# Design review: a minibinder against a YCII-related protein

## The starting design and how it sat

The starting design was an 88-residue minibinder against a YCII-related domain-containing protein from Lactococcus allomyrinae.

Target sequence, possibly one domain of the protein: MLRFCFEQDWSGLSAPDSIFERKTMITILLYTIGENVTREQIMSVFPRHKAWVDQFVDEQKIMGIGTFADPLKDGAMGLFPNMELAEEFVARDPFVKEGIVTKVKLKEWAGQFFTSIVR

Starting binder: MSFAEEIIESLDEEDIEELMEIYERMQEARQRGDREALEELYSEVFLFILRQASRQGEGDREVVIEPGYRRFIRDFMRLFEEHVERRQ

The predicted pose of the binder on its target:
Amino acid sequence: MLRFCFEQDWSGLSAPDSIFERKTMITILLYTIGENVTREQIMSVFPRHKAWVDQFVDEQKIMGIGTFADPLKDGAMGLFPNMELAEEFVARDPFVKEGIVTKVKLKEWAGQFFTSIVR
Amino acid sequence: MSFAEEIIESLDEEDIEELMEIYERMQEARQRGDREALEELYSEVFLFILRQASRQGEGDREVVIEPGYRRFIRDFMRLFEEHVERRQ
């Protein structure tokens, strides 16, 4: 398993069974909803936020998005190919600009996604 | 020291030049009443802040946006303006 710590050639199209894989950093975005923000405020801004998300999805700039089980308490999370795309998303997100989101955290994650899903 | 002050104190000359260009465009847009341009320039300032925040922790950035997005940006730019004036 030490081979996974070395530089490896990785293309996202390469099968993960290559012993020379390179780690790919992704960026995790964490949003915190303001403590005085109401569901009504969120719903009023949501159409503009969704349009912004849809643009990122259409341009293939975002890997995933979702809320935690209690989003007013625990917020939401997004996954991006790199820090620059996450920053661009945050900077023009209507949820940030209209005060729905009051804290933003960006973290780099060196991880691996498994493609085999049994359902 | 506040988060905004820490960012501003850490700026090198290239960063100061970049933010001065944004500041000047904001003043021009405000003067002509161009709200759409101002909204874009607010986004450019926030993008600048996000990028600078990485200097506090490699690959881990946190920004608290209080009391509100536009107030946060205006307060940041006021502190920046004061910082530049002190350097003259």
């Amino acid at each position: 398993m030490l081979r996974f710590c070395f530089e490896q050639d990785w293309s996202g199209l390469s099968a993960p069974d290559s012993i020379f894989e390179r780690k790919t950093m992704i960026t995790i975005l964490l949003y915190t909803i303001g403590e005085n923000v109401t569901r009504e405020q969120i719903m009023s801004v949501f159409p503009r936020h969704k349009a912004w998300v849809d643009q990122f999805v259409d341009e293939q700039k975002i890997m995933g998005i979702g809320t935690f089980a209690d989003p007013l308490k625990d917020g939401a999370m997004g996954l991006f190919p790199n820090m620059e795309l996450a920053e661009e998303f945050v900077a023009r997100d209507p949820f940030v600009k209209e005060g729905i989101v009051t804290k933003v955290k960006l973290k780099e994650w060196a991880g691996q996604f498994f493609t085999s899903i049994v359902r | 020291m506040s988060f905004a002050e820490e960012i501003i104190e850490s700026l090198d000359e290239e960063d100061i030049e970049e933010l001065m260009e944004i500041y000047e465009r904001m003043q021009e847009a405000r003067q002509r009443g161009d709200r759409e341009a101002l909204e874009e320039l607010y986004s450019e300032v926030f993008l600048f802040i996000l990028r600078q925040a990485s200097r506090q922790g490699e690959g881990d950035r946190e920004v608290v946006i209080e009391p509100g997005y536009r107030r946060f940006i205006r307060d940041f730019m006021r502190l920046f303006e004061e910082h530049v004036e002190r350097r003259q």

All structures and outcomes here were model predictions, untested by experiment.

The binder's third helix lay against a helical face of the target. Binder Phe46, Leu47 and Leu50 covered the area around target Val90 and Ala91, while binder Ser43 hydrogen-bonded to target Lys97 and the Ala91 backbone. Binder Glu39, Glu40 and Arg51 formed salt bridges with target Lys97, Arg92 and Glu87, respectively.

Alongside, the binder's strand paired with a target strand, with backbone hydrogen bonds running from binder Arg61, Val63 and Ile65 to target Leu106, Val104 and Thr102. Tyr69 and Arg70, in the binder's fourth helix, met the target around Lys97.

Each mutant carried one binder edit and was compared with the incumbent, the best design up to that point.

## The paired strand and the helical face

In the V63S mutant, predicted recognition of the target was far poorer than in the incumbent. This strand position kept its backbone hydrogen bond to target Val104. Elsewhere, binder Ser43 lost its bond to target Ala91, and binder Phe46 came into contact with that alanine. These shifts hardly explained so large a loss, but valine favors strands, and serine may have supported the fold less well.

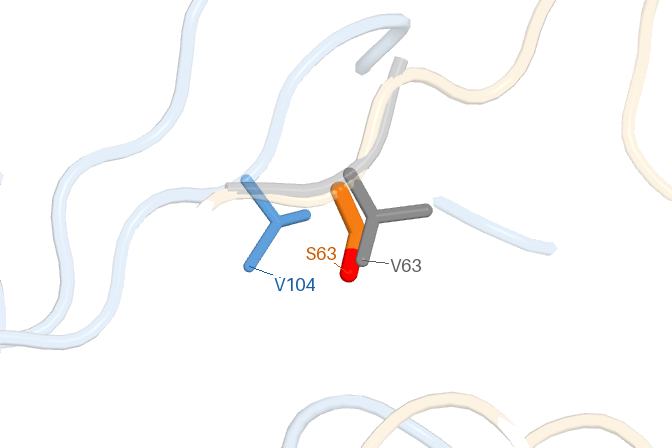
V63S beside target Val104, with the old side chain in gray, the new one in orange and the target in blue. Dashes in these pictures mark polar contacts in a single prediction; the text goes by what most predictions agree on, which may be fewer bonds.

L50D rendered the binder far less sticky toward the target in the model. Leu50, in the third helix, had rested against target Glu87 and Val90. The mutant could not be placed reliably, so its contacts were unknown. Aspartate plausibly both removed nonpolar cover from Val90 and brought a repelling charge close to Glu87.

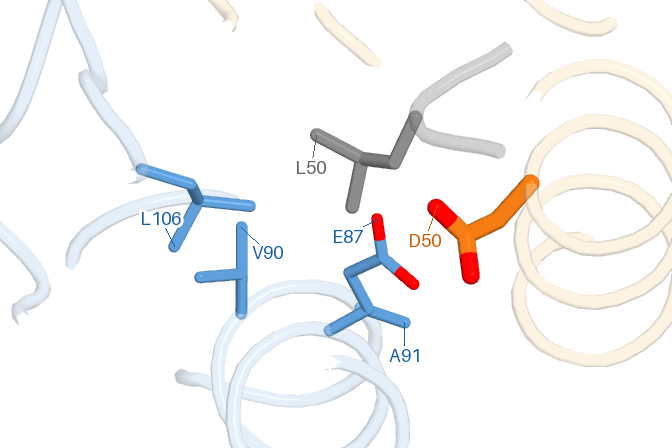
L50D with target Glu87, Val90, Ala91 and Leu106.

The L47M mutant was about level with the incumbent in predicted binding and was not kept. Methionine preserved this third-helix position's contacts with target Glu87 and Ala91 and also reached Glu88, while binder Phe46 picked up Ala91. Exchanging one nonpolar side chain for another apparently offered little on this largely charged surface.

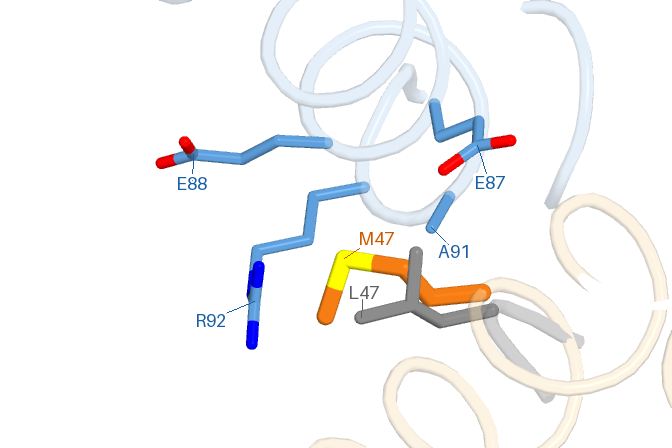
L47M with target Glu87, Glu88, Ala91 and Arg92.

## The loop before the strand

G59R left predicted binding about as good as before, and the incumbent stayed. Gly59 had made a backbone hydrogen bond with target Glu108, whereas arginine found no lasting partner. That bond at the end of the strand pairing therefore seemed to contribute little.

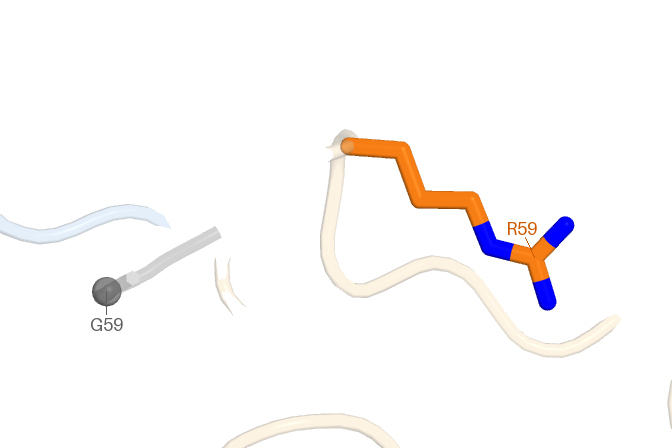
G59R, with the old binder laid onto the new pose and no target residue near enough to draw.

## Around target Arg92 and Lys97

In the L47E mutant, computed recognition of the target improved over the incumbent, and the edit was carried forward. Glutamate still lay against target Glu87 and Ala91, as leucine had, and added a salt bridge to Arg92. Binder Phe46 gained contact with Ala91, but it had also done so in L47M without benefit. A polar side chain may have suited these charged surroundings better than a greasy one, whether or not the bridge itself mattered.

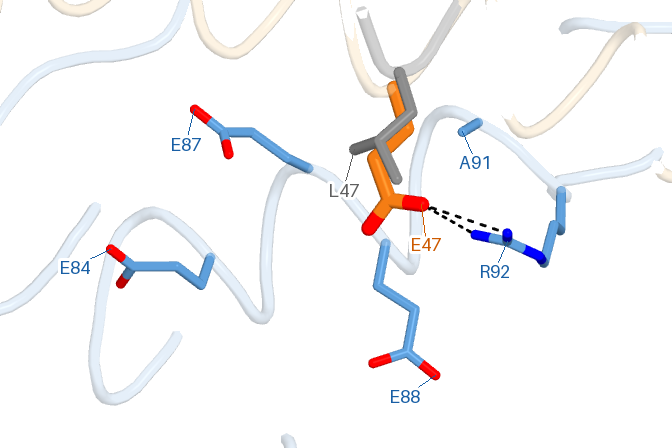
L47E with target Glu84, Glu87, Glu88, Ala91 and Arg92.

Y69F made the modelled binder stickier toward the target and joined L47E in the incumbent. Both rings sat against target Val96 and Lys97. Binder Arg70 gained a salt bridge to target Glu98, while binder Phe46 lost touch with Val96 and binder Glu47 with Ala91. Since the edit removed only a hydroxyl, the site probably preferred a wholly nonpolar ring against the valine and the lysine's hydrocarbon stem.

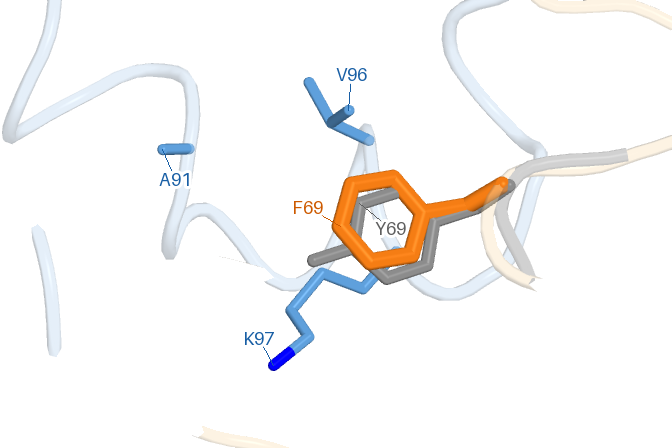
Y69F with target Ala91, Val96 and Lys97.

The F69K mutant was predicted to be a far weaker binder than the incumbent. Lysine still touched target Val96 and Lys97 and added a hydrogen bond to the Ala91 backbone. However, binder Glu39 and Ser43 lost their hydrogen bonds to Lys97. A positive charge beside that target lysine, in place of a nonpolar ring, likely cost more than the new contacts returned.

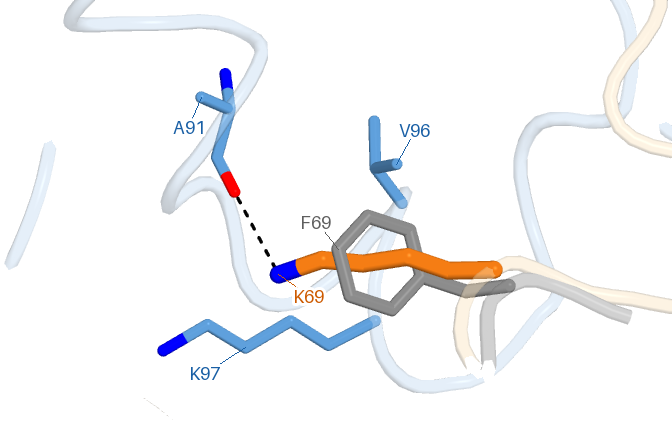
F69K with target Ala91, Val96 and Lys97.

## The strand lysines and the patch around target Ala91

E62D left an equally good binder by prediction and was not adopted. On the binder's strand, Glu62 had lain along target Lys103 and Lys105 and formed salt bridges with both. The shorter aspartate kept only the bridge to Lys105, suggesting that the reach to Lys103 was dispensable.

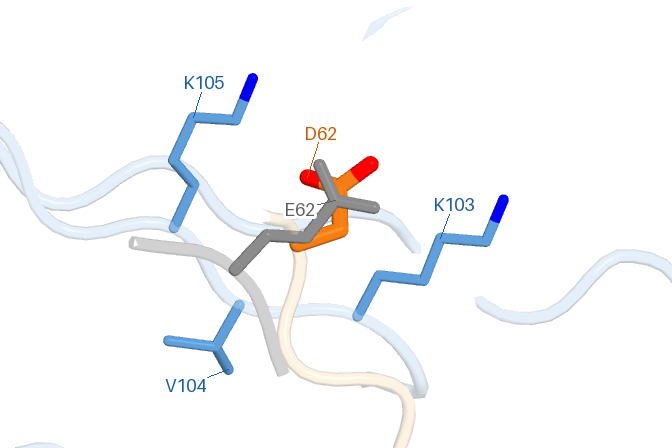
E62D with target Lys103, Val104 and Lys105.

In the F69L mutant, predicted recognition was poorer than in the incumbent. Leucine stayed against target Lys97 but no longer reached Val96. Binder Phe46 traded target Val90 for Val96, and binder Glu39 and Ser43 again lost their hydrogen bonds to Lys97. The penalty was milder than with lysine, consistent with a site that favored both nonpolar character and the breadth of a ring.

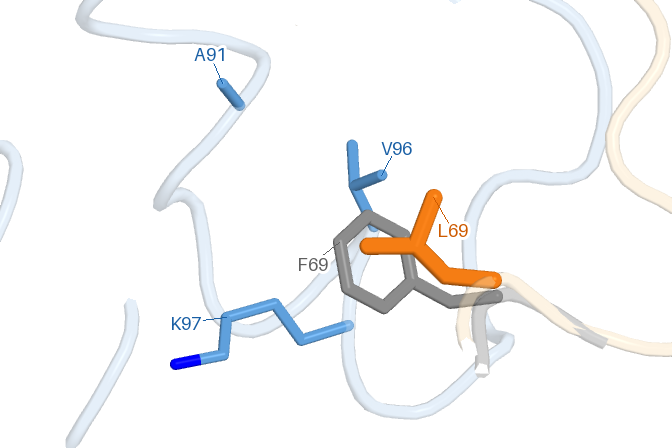
F69L with target Ala91, Val96 and Lys97.

S43D rendered the binder far less sticky in the prediction. From the third helix, Ser43 had fitted against target Ala91 and Arg92 and hydrogen-bonded to Lys97 and the Ala91 backbone. Aspartate lost Ala91 and formed a salt bridge with Lys97, while binder Glu39 lost both its bridge and its backbone bond to that lysine. Serine can donate a hydrogen bond to a backbone carbonyl and charged aspartate cannot, which may explain the poor fit.

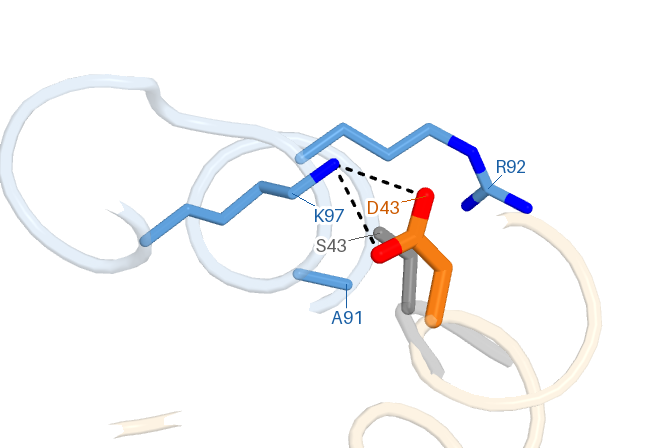
S43D with target Ala91, Arg92 and Lys97.

The E62F mutant was essentially no different from the incumbent in computed binding, so glutamate stayed. The ring gave up the salt bridges to target Lys103 and Lys105 but still lay along both, and it also reached Leu30 and Val104. Binder Asp60 gained a backbone hydrogen bond to Lys105. Together with E62D, this suggested a strand position tolerant of quite different chemistries.

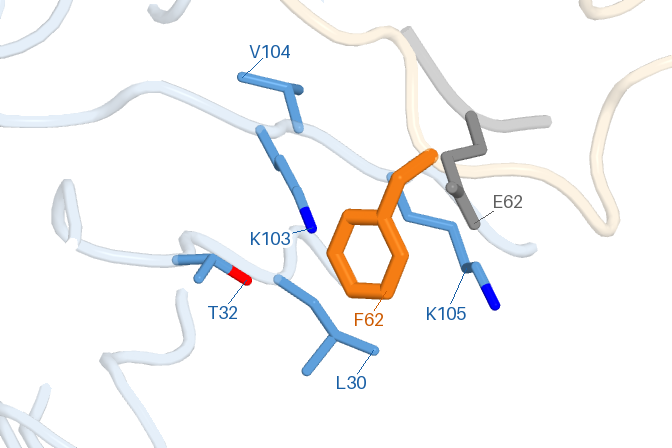
E62F with target Leu30, Thr32, Lys103, Val104 and Lys105.

F46H left the design a weaker binder in the model. Phe46, in the third helix, had covered target Val90 and Ala91. Histidine touched only Ala91, and binder Glu39 lost its backbone bond to target Lys97. The more polar ring was probably a poor match for this nonpolar patch.

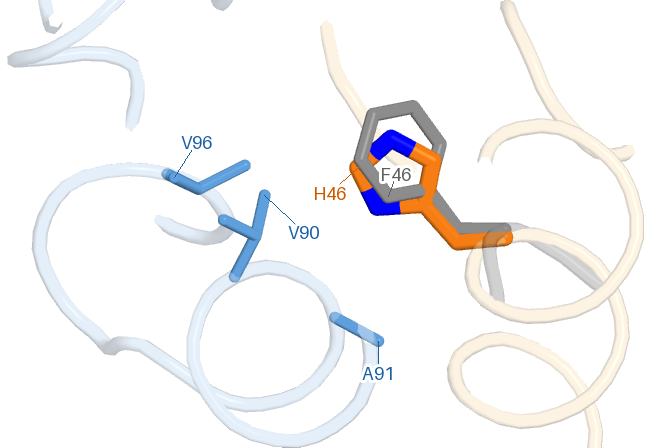
F46H with target Val90, Ala91 and Val96.

In the E44A mutant, expected recognition about equalled that of the incumbent, which was retained. Glutamate and alanine alike only grazed target Arg92 from this third-helix position. The acid was apparently too peripheral for its charge to matter.

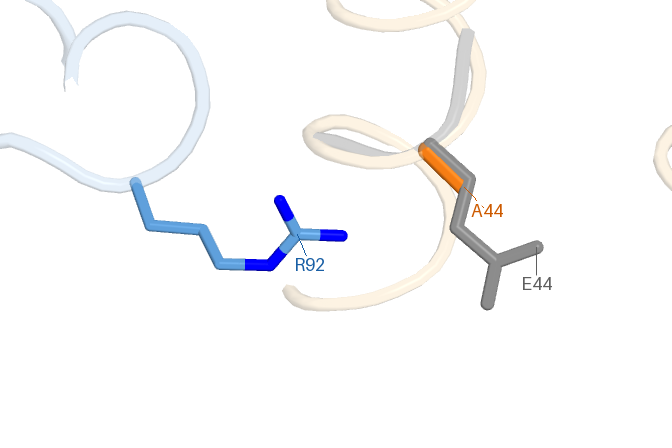
E44A with target Arg92.

## The strand beside target Leu106

R61F made the binder stickier toward the target by prediction and was carried forward with L47E and Y69F. Phenylalanine kept arginine's backbone hydrogen bond to target Leu106 and laid its ring against Met83 and Leu106. Among other shifts, binder Gly59 regained its backbone bond to target Glu108, and binder Ser54 lost a hydrogen bond to Glu87. The gain most plausibly came from covering nonpolar target side chains with a ring in place of a charged group.

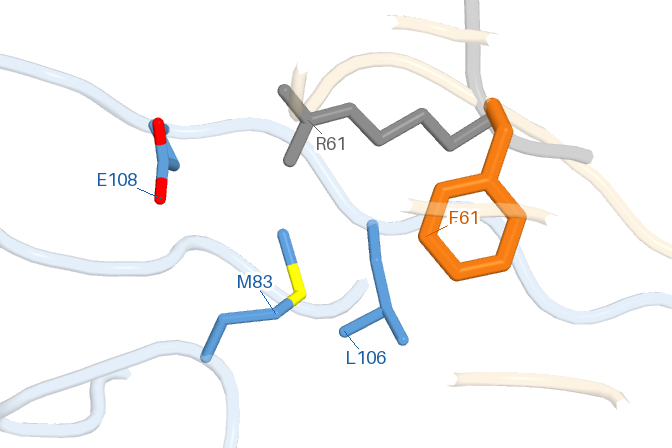
R61F with target Met83, Leu106 and Glu108.

## The binder's third and fourth helices

The F80L mutant matched the incumbent in predicted binding and was not kept. Neither residue made lasting contact with the target from this fourth-helix position, so a conservative nonpolar exchange presumably had little to alter at the interface.

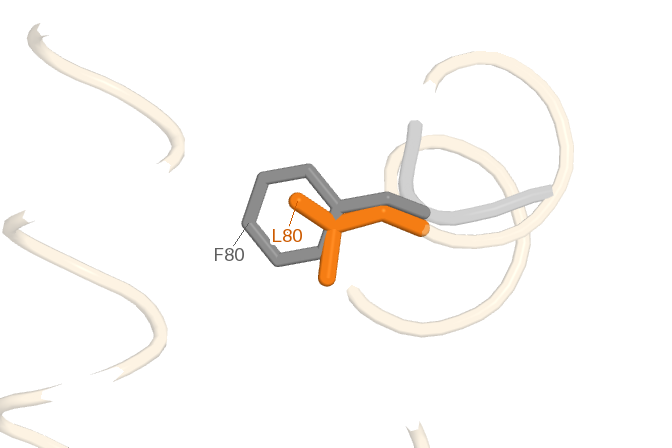
F80L, with no target residue near enough to draw.

F46L left modelled binding about equally good, and phenylalanine stayed. Like histidine earlier, leucine kept target Ala91 and lost Val90. Nearby, binder Glu39 gained contact with target Lys97 and binder Glu47 lost Ala91. Because leucine shed Val90 without penalty, polarity seemed a better explanation for the histidine result than that missing contact, although the two edits were made on different incumbents.

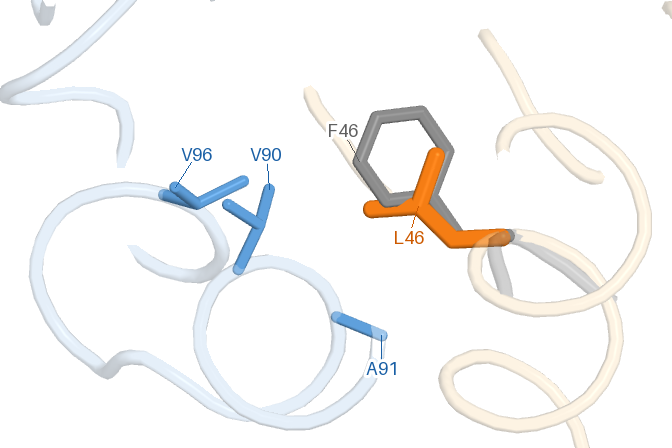
F46L with target Val90, Ala91 and Val96.

In the E47N mutant, predicted recognition was about equal to the incumbent's, and glutamate was retained. Asparagine touched only target Ala91, giving up Glu87, Glu88 and the salt bridge to Arg92. This argued against crediting the earlier L47E gain to the bridge alone. A preference for polar over greasy side chains fitted everything tried here.

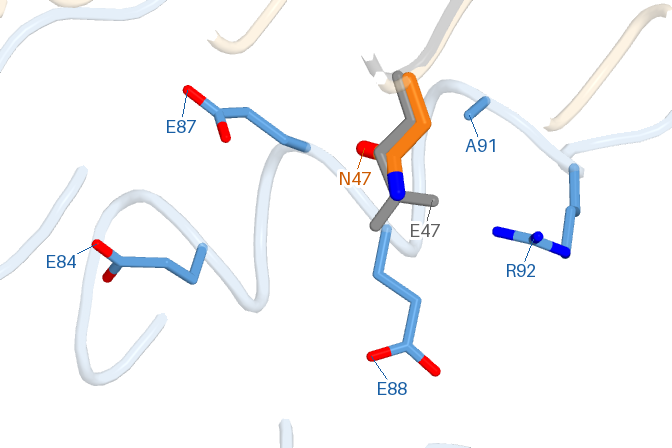
E47N with target Glu84, Glu87, Glu88, Ala91 and Arg92.

R70G rendered the binder no more or less sticky in the model, and the incumbent stood. Arg70, in the fourth helix, had hydrogen-bonded to the backbone of target Lys97 and formed a salt bridge with Glu98. Glycine held no persistent contact. Those polar interactions may have been worth little in competition with water.

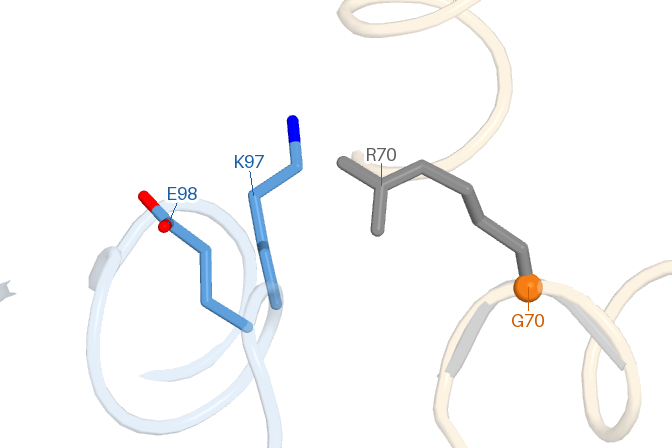
R70G with target Lys97 and Glu98.

## The whole interface

The best design combined L47E, Y69F and R61F. It was predicted to bind far better than the starting design, and its interface was modelled with confidence.

Final binder: MSFAEEIIESLDEEDIEELMEIYERMQEARQRGDREALEELYSEVFEFILRQASRQGEGDFEVVIEPGFRRFIRDFMRLFEEHVERRQ

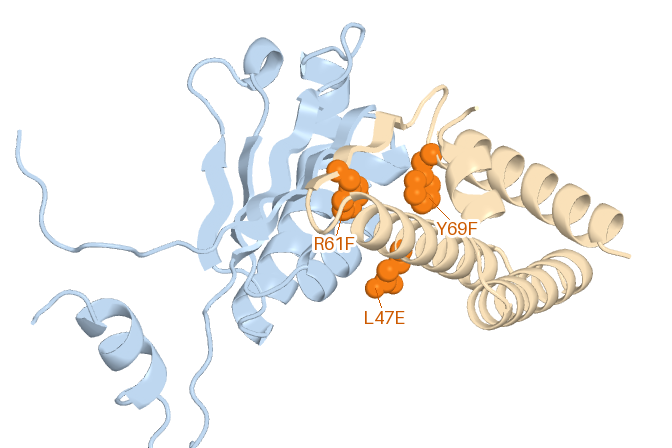
The final complex, with the target in pale blue, the binder in pale orange and the side chains changed by L47E, R61F and Y69F as orange spheres.

The predictions favored a binder that paired its strand with target Thr102 to Leu106 and covered the neighboring nonpolar patches. On the binder, that meant phenylalanine at 61 against target Met83 and Leu106, and phenylalanine at 69 against Val96 and Lys97. It also meant a strand-forming valine at 63, leucine at 50 over target Val90, and a nonpolar residue, phenylalanine or leucine, at 46. Among polar binder positions, the predictions favored a small hydrogen-bond donor, serine, at 43, and glutamate or asparagine at 47.

Binder positions 44, 59, 62, 70 and 80 tolerated the edits tried, and salt bridges gained or lost were a poor guide to predicted binding. The changes to avoid were aspartate at 43 or 50, serine at 63 and lysine at 69, followed by the less costly histidine at 46 and leucine at 69.